# Mutating a nanobody against an actinomycete secreted protein

The target is a secreted protein from Actinomycetes, or possibly one domain of it.

Target sequence: MTSVGEVKLALEQSCEFLRDAYRSVREAQAALDEAVDLLVEASANHHESLVPAGFVKARERFADELDLIVGSLDLVQRLAVEL

Starting nanobody, numbered sequentially rather than by an antibody scheme: QVQLVETGGGLVQPGGSLRLSCTASGFTVSTAIMNWVRQAPGKGLEWLSGIEPVDGPTYYADSVKGRFTISRDNAKNTLYLQMNSLQPDDTAVYFCAKPGRVGGPDVRSLGLIGYWGQGTQVTVSS

A model of the two together, with the target as the first chain:
Amino acid sequence: MTSVGEVKLALEQSCEFLRDAYRSVREAQAALDEAVDLLVEASANHHESLVPAGFVKARERFADELDLIVGSLDLVQRLAVEL
Amino acid sequence: QVQLVETGGGLVQPGGSLRLSCTASGFTVSTAIMNWVRQAPGKGLEWLSGIEPVDGPTYYADSVKGRFTISRDNAKNTLYLQMNSLQPDDTAVYFCAKPGRVGGPDVRSLGLIGYWGQGTQVTVSS
């Protein structure tokens, strides 16, 4: 049996998980950007880029994930307020 | 539908202060990158300040750093720009803006793609 109070608590917990996810993905994105910058610098001494092709793809995937996380957080926050 | 409505502009003397407000609807300001942008007479758009979702790290253009402060009030779903030490070259129409995305490492450039308010006029004159 589930009460309105139990639903509100679960939604609040979901919001905190989504905030944590946002922080983690943003942190990973920042770390990846730093690594790319270092590899670009290192490539100045090479005939070829040292930046793996997968790093560019990963940046776009992180961007997509950040969009999903904040969209989900927006929906859950608004639902929790309405209950 | 996402809507942004700026208020608080007006005429102020040099050295004065104003606080601009941007009331948002259709989304919560705490889940978006929010920006302030201005357009001075005869000039292009100039990004001024941004605030990230969640923990709200803030960023400022060098031209306003130390004078302007971005903030938000989640209970009122409102973004603010506190402007101090205003000078005549701060005269402009001020817009709040929400990019369509939060992704990407350069939040400053994302403020040019997305949703805009109608703007509020700030005039700094003796």
């Amino acid at each position: 049996m589930t009460s309105v109070g139990e639903v509100k608590l679960a939604l609040e917990q979901s919001c905190e998980f989504l905030r944590d996810a946002y922080r983690s993905v943003r942190e990973a994105q920042a770390a990846l950007d730093e690594a790319v910058d270092l590899l670009v610098e290192a490539s100045a001494n090479h005939h070829e880029s040292l930046v793996p092709a997968g790093f560019v793809k990963a940046r776009e995937r992180f961007a997509d994930e950040l969009d999903l996380i904040v969209g989900s957080l927006d929906l859950v926050q608004r639902l929790a307020v309405e209950l | 539908q996402v809507q942004l409505v700026e208020t608080g502009g007006g005429l102020v003397q040099p050295g004065g202060s104003l606080r601009l407000s941007c009331t948002a609807s259709g989304f919560t300001v705490s889940t978006a990158i929010m920006n302030w942008v201005r357009q001075a007479p005869g000039k292009g758009l100039e990004w001024l300040s941004g605030i990230e979702p969640v923990d709200g790290p803030t960023y400022y253009a060098d031209s306003v750093k130390g004078r302007f402060t971005i903030s938000r009030d989640n209970a009122k779903n409102t973004l603010y720009l506190q402007m101090n030490s205003l000078q005549p070259d701060d005269t402009a129409v001020y817009f709040c803006a929400k990019p369509g995305r939060v992704g990407g490492p350069d939040v400053r450039s994302l403020g040019l793609i997305g949703y805009w308010g109608q703007g509020t006029q700030v005039t700094v004159s003796s």

However plausible, all structures and binding effects here are computed, not measured.

## Variant 1

The binder's CDR3 changes from G to D at position 100, where glycine has no lasting target contact. Carrying this mutation, the binder is predicted to bind better than the starting design and becomes the reference, the basis for further mutations. D100 makes no lasting contact either, so contacts leave the gain unexplained.

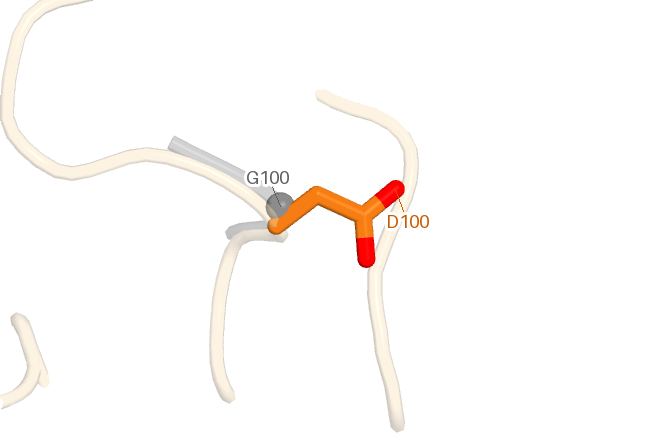
G to D at position 100, old side chain gray and new orange; target residues, blue in close-ups, are too distant to appear. Dashes in these pictures mark polar contacts in a single prediction; only those that persist from model to model count as bonds in the text.

## Variant 2

Three mutations come together: F to L at position 27, S to A at position 30 and G to E at position 103. On the target, the phenylalanine grazes D74, the serine hydrogen-bonds to Q77 and the glycine backbone to D67. The computed verdict is destabilizing for binding, and the reference stands. None of the replacements holds a contact, and binder R101 loses its salt bridge to target D67. Glutamate may be unwelcome near that acidic residue, but no mutation can be blamed individually.

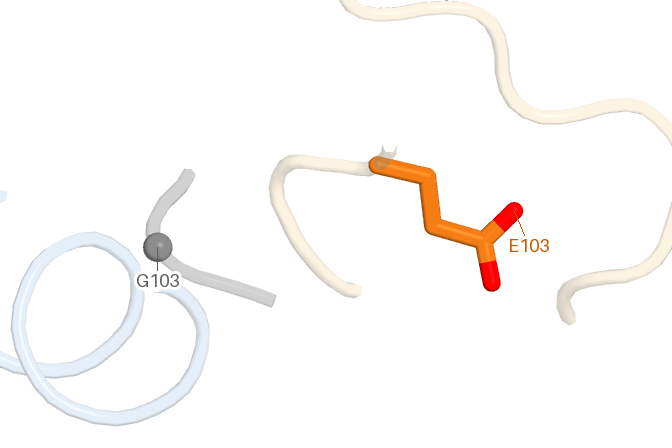
G to E at position 103, with the old binder overlaid on the new pose and no target residue in range.

## Variant 3

CDR1 changes from G to A at position 26, which brushes target R78. Here is what the mutation does: it leaves predicted affinity about unchanged, and is not kept. The added methyl gains no firmer contact, while binder T31 loses its hydrogen bond to target D74.

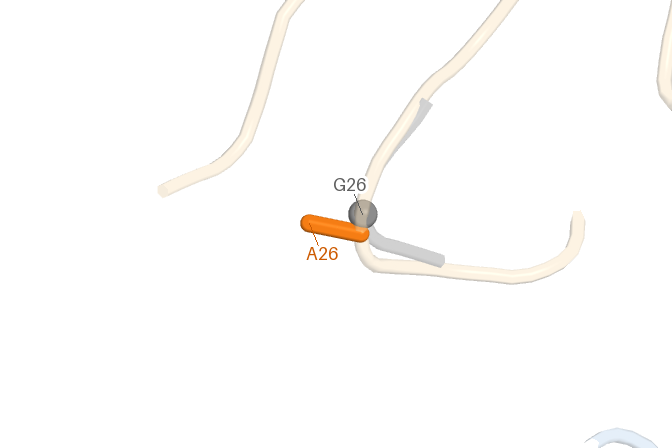
G to A at position 26, with no target residue close enough to draw.

## Variant 4

The mutations are D to E at position 55, V to T at position 102 and G to Y at position 104. The aspartate pairs with target R23. The valine rests against target L66, D67 and V70, its backbone bonding to R26 and D67, and the glycine skims target A63. Compared with the reference, the set is predicted to reduce affinity and is dropped. Binder E55 keeps the salt bridge and Y104 adds nothing, but T102 retains only the V70 packing and D67 bond. A polar hydroxyl may suit this patch poorly, though its effect is not isolated.

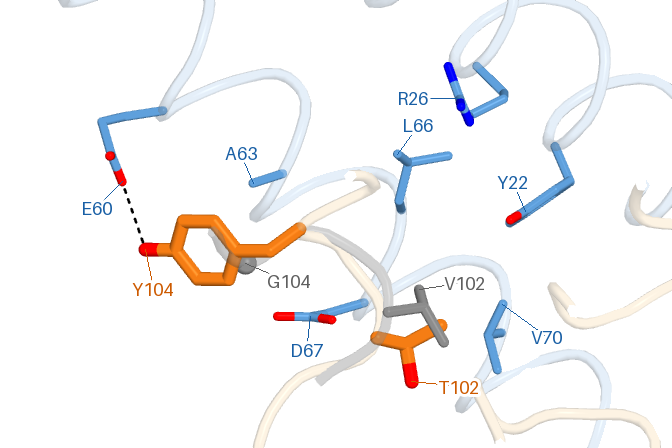
V to T at position 102 and G to Y at position 104, with target residues including R26, A63, L66, D67 and V70.

## Variant 5

S to D at position 30 replaces a CDR1 serine that hydrogen-bonds to target Q77. Should it be adopted, the target is expected to be held more tightly, so this variant becomes the reference. Aspartate keeps the bond, although binder T31 loses its own to target D74. The negative charge may complement nearby target R19, but no salt bridge appears.

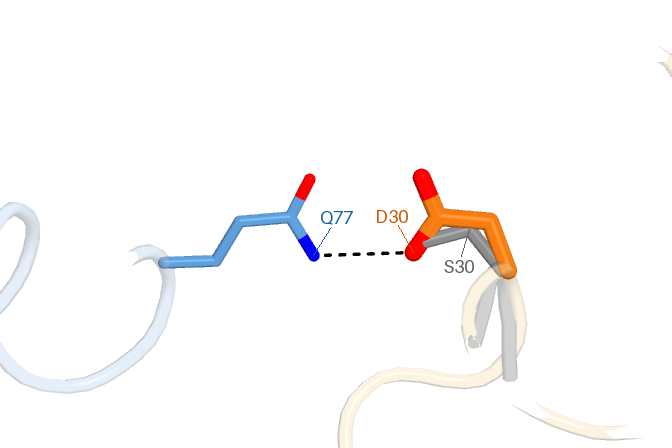
S to D at position 30, beside target Q77.

## Variant 6

V to L at position 54 alters a CDR2 residue lying against target R19 and Y22. The variant is predicted to lose a great deal of affinity and is discarded. Leucine also reaches target L73, and binder D30 pairs with R19, but binder T28 loses its backbone bond to target D74 and its contacts with Q77 and R78. The extra bulk probably shifts CDR1 out of place.

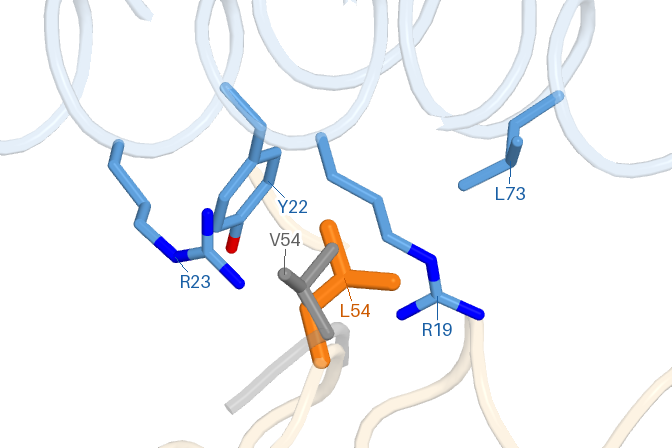
V to L at position 54, among target R19, Y22, R23 and L73.

## Variant 7

P to H at position 53 replaces a CDR2 ring seated on target Y22 and V70. With histidine, the binder is modelled to bind far worse, so proline stays. Histidine keeps both contacts and hydrogen-bonds to Y22, yet binder V102 lets go of target R26 and L66. The larger ring seems to fit at CDR3's expense.

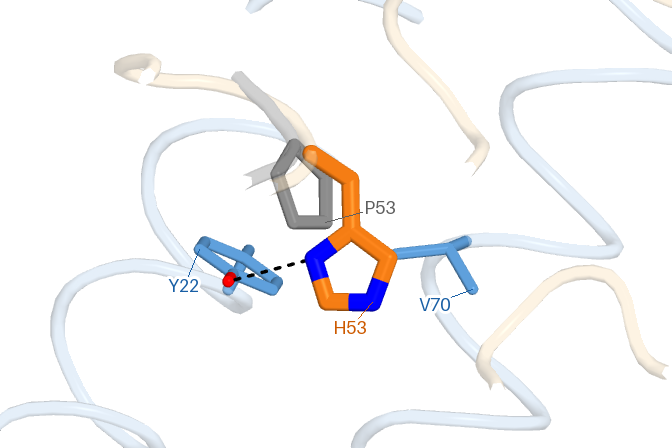
P to H at position 53, beside target Y22 and V70.

## Variant 8

T to N at position 31 changes a CDR1 residue nestled against target V70, L73 and D74. The prediction is that this destabilizes binding, and it is set aside. Asparagine hydrogen-bonds to target D74 and Q77 but packs only against L73, while binder T28 and D30 lose their bonds to Q77. New polar contacts, including salt bridges elsewhere to target R19, apparently cannot replace the original fit.

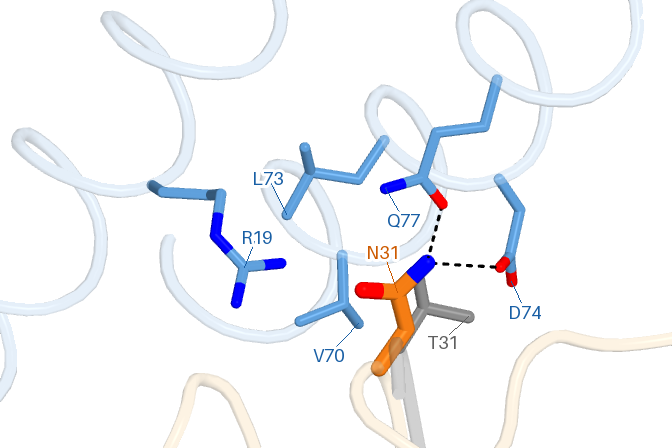
T to N at position 31, with target R19, V70, L73, D74 and Q77.

## Variant 9

CDR3 receives P to H at position 99, V to I at position 107 and L to E at position 112, all sites without steady target contact. Here is their joint effect: predicted affinity rises, and all three enter the reference. The new residues also stay off the target, and binder V102 loses its backbone bond to target R26. Contacts neither explain the gain nor show which mutation supplies it.

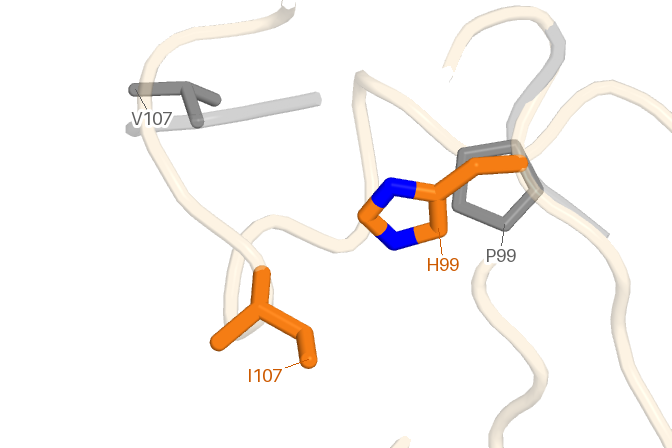
P to H at position 99 and V to I at position 107, with no target residue in range.

## Variant 10

S to D at position 109 affects a CDR3 residue with no persistent target contact. Relative to the reference, it is predicted to roughly preserve affinity and is not retained. Aspartate finds no partner either, which probably explains the indifference.

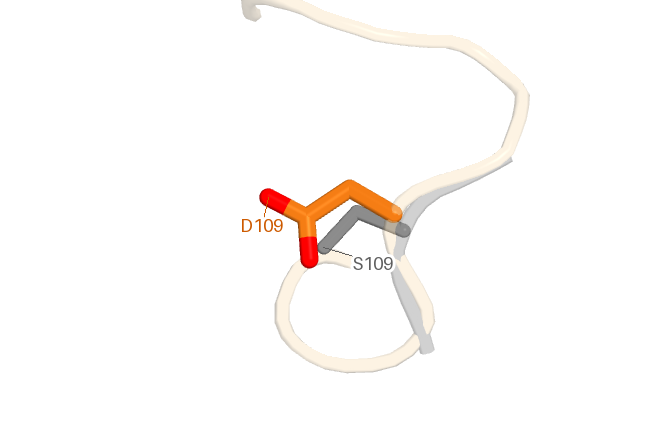
S to D at position 109, with the target too distant to draw.

## Variant 11

R to P at position 101 replaces the CDR3 arginine that forms salt bridges with target D64 and D67. Were it adopted, the modelled hold on the target would be far weaker, so arginine remains. Proline merely grazes D67, and binder V102 loses packing against target L66 and D67. Lost charge pairing is the likely cause, perhaps compounded by a constrained backbone.

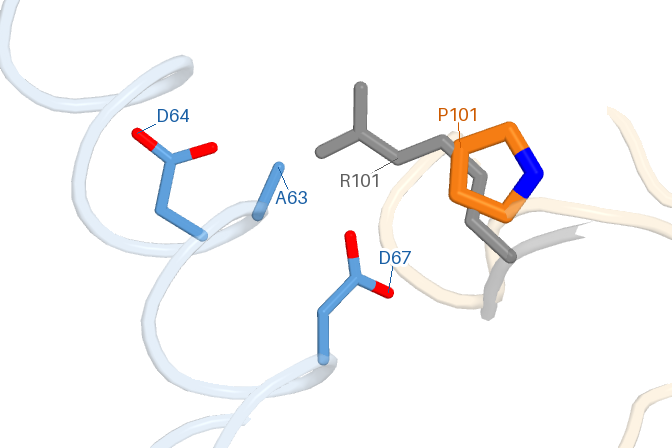
R to P at position 101, facing target A63, D64 and D67.

## Variant 12

D to K at position 55 reverses the charge of a CDR2 residue salt-bridged to target R23. This variant is expected to lose affinity and is not kept. Lysine makes no stable contact. The backbones of binder P53 and V54 bond to R23 instead, apparently a poor substitute for opposite charges.

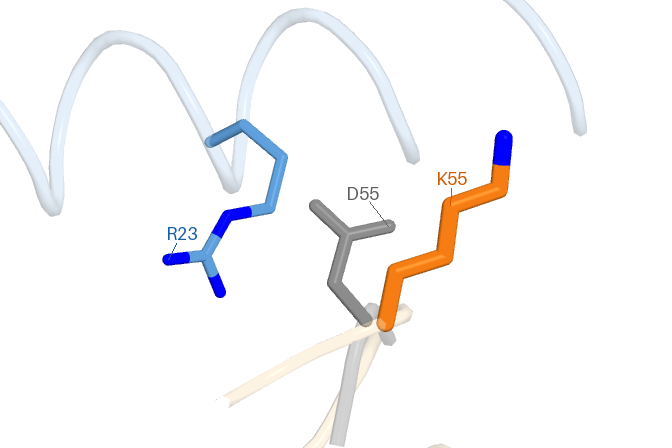
D to K at position 55, near target R23.

## Variant 13

D to S at position 30 restores the starting residue where aspartate hydrogen-bonds to target Q77. Carrying serine, the binder is predicted to bind worse than the reference, which keeps aspartate. Serine makes the same bond, again suggesting that charge matters, although binder V102 also loses packing against target D67.

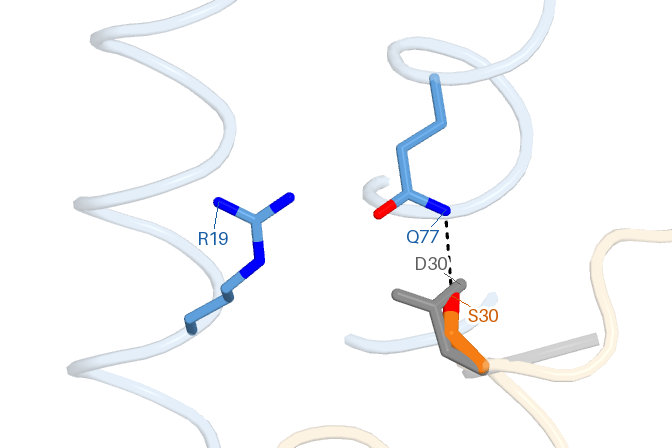
D to S at position 30, with target R19 and Q77.

## Variant 14

P to T at position 53 exchanges the proline resting on target Y22 and V70. The change is computed to be destabilizing for binding and is dropped. Threonine only skims both residues, although binder V102 regains its backbone bond to target R26. Proline's compact ring probably fills this site more closely.

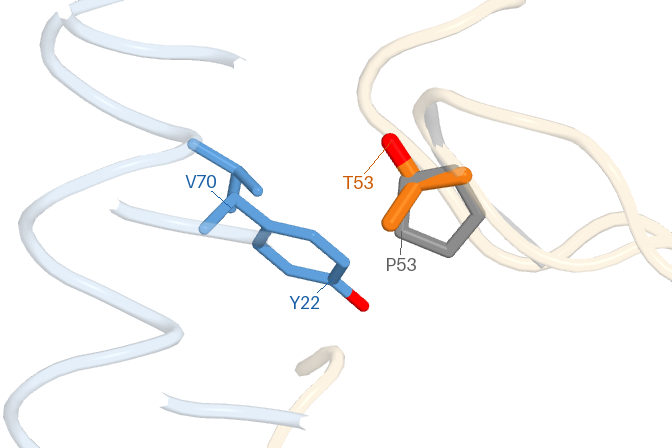
P to T at position 53, beside target Y22 and V70.

## Variant 15

G to D at position 26 puts a charge where the binder lightly touches target R78. What this does is leave predicted affinity about level, and glycine stays. Aspartate brushes target D74 and R78 without forming a salt bridge, consistent with a peripheral site.

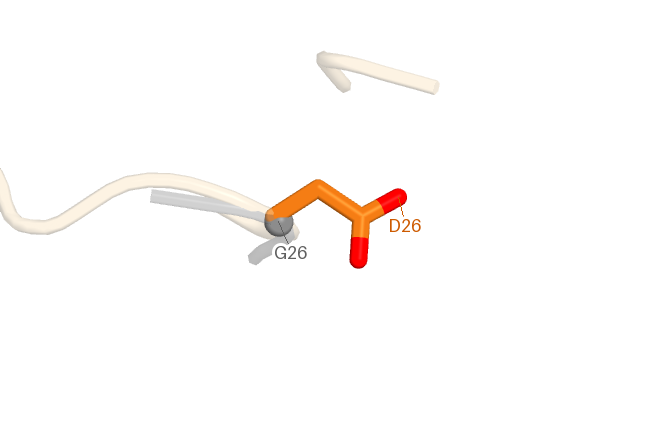
G to D at position 26, with no target residue near enough to show.

## Variant 16

V to Y at position 54 replaces the valine lying on target R19 and Y22. Against the reference, it is predicted to reduce affinity sharply and is rejected. Tyrosine leaves Y22 for target V70 and L73, while binder T28 loses its hydrogen bonds to target D74 and Q77. As with leucine, added size appears to dislodge CDR1.

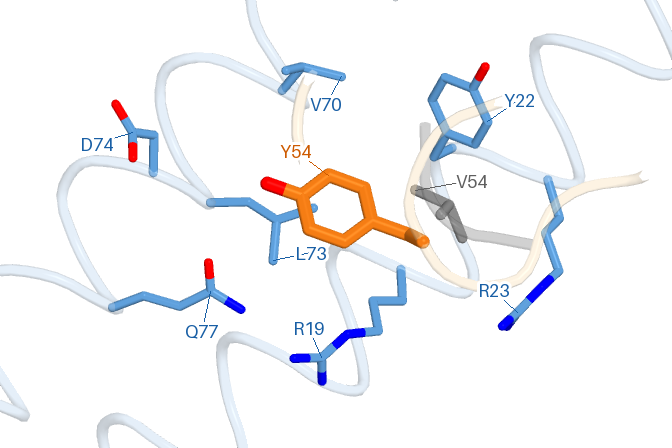
V to Y at position 54, with target residues including R19, Y22, V70, L73, D74 and Q77.

## Variant 17

This variant combines G to M at position 26, R to S at position 101 and G to A at position 103. The old residues, respectively, graze target R78, pair with target D64 and D67, and bond to D67 through the backbone. Should the set be adopted, the target is expected to be held more weakly, so the reference stands. Methionine scarcely touches the target, serine offers only a hydrogen bond to D67, and alanine trades the backbone bond for packing against target A63. The lost salt bridges are a plausible cause, though not isolated here.

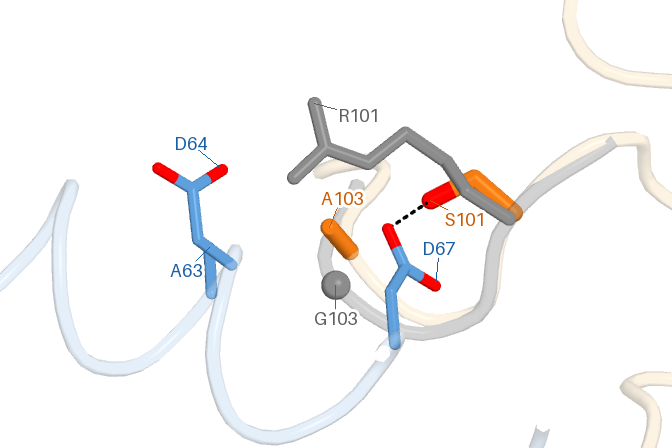
G to A at position 103 and R to S at position 101, with target A63, D64 and D67.

## The resulting design and what the target favors

The best design is variant 9, predicted to bind far better than the start, with a confidently modelled interface. It carries the new residues D30, H99, D100, I107 and E112.

Final sequence: QVQLVETGGGLVQPGGSLRLSCTASGFTVDTAIMNWVRQAPGKGLEWLSGIEPVDGPTYYADSVKGRFTISRDNAKNTLYLQMNSLQPDDTAVYFCAKHDRVGGPDIRSLGEIGYWGQGTQVTVSS

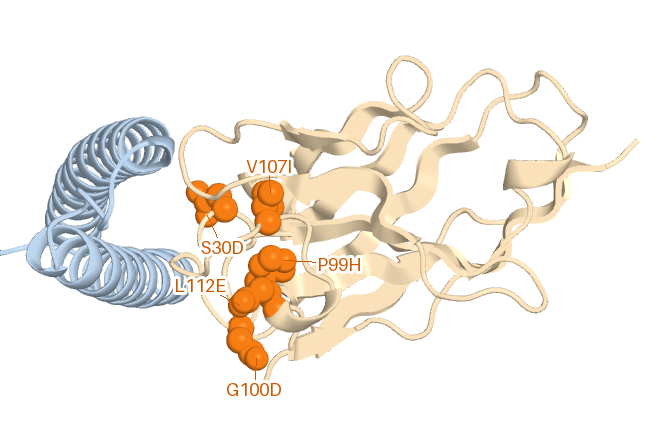
The final complex, target pale blue and binder pale orange, with side chains that differ from the start as orange spheres.

The predictions favor a binder that engages the target's helices with all three loops. In CDR1, they favor threonine at 28 bonding to target D74 and Q77, aspartate at 30, and threonine at 31 against target V70 and L73. In CDR2, compact, nonpolar P53 and V54 cover target Y22, flanked by acidic E52 and D55 pairing with target R26 and R23. In CDR3, they favor positive R101 for target D64 and D67, nonpolar V102 for target L66 and V70, and glycine at 103 for its backbone bond.

The predictions disfavor extra bulk at binder positions 53 and 54, a positive charge at 55 and loss of the arginine at 101. They reward leaving this core intact while varying its edges and the CDR3 residues outside it, since a contact gained in one loop can cost others in the next.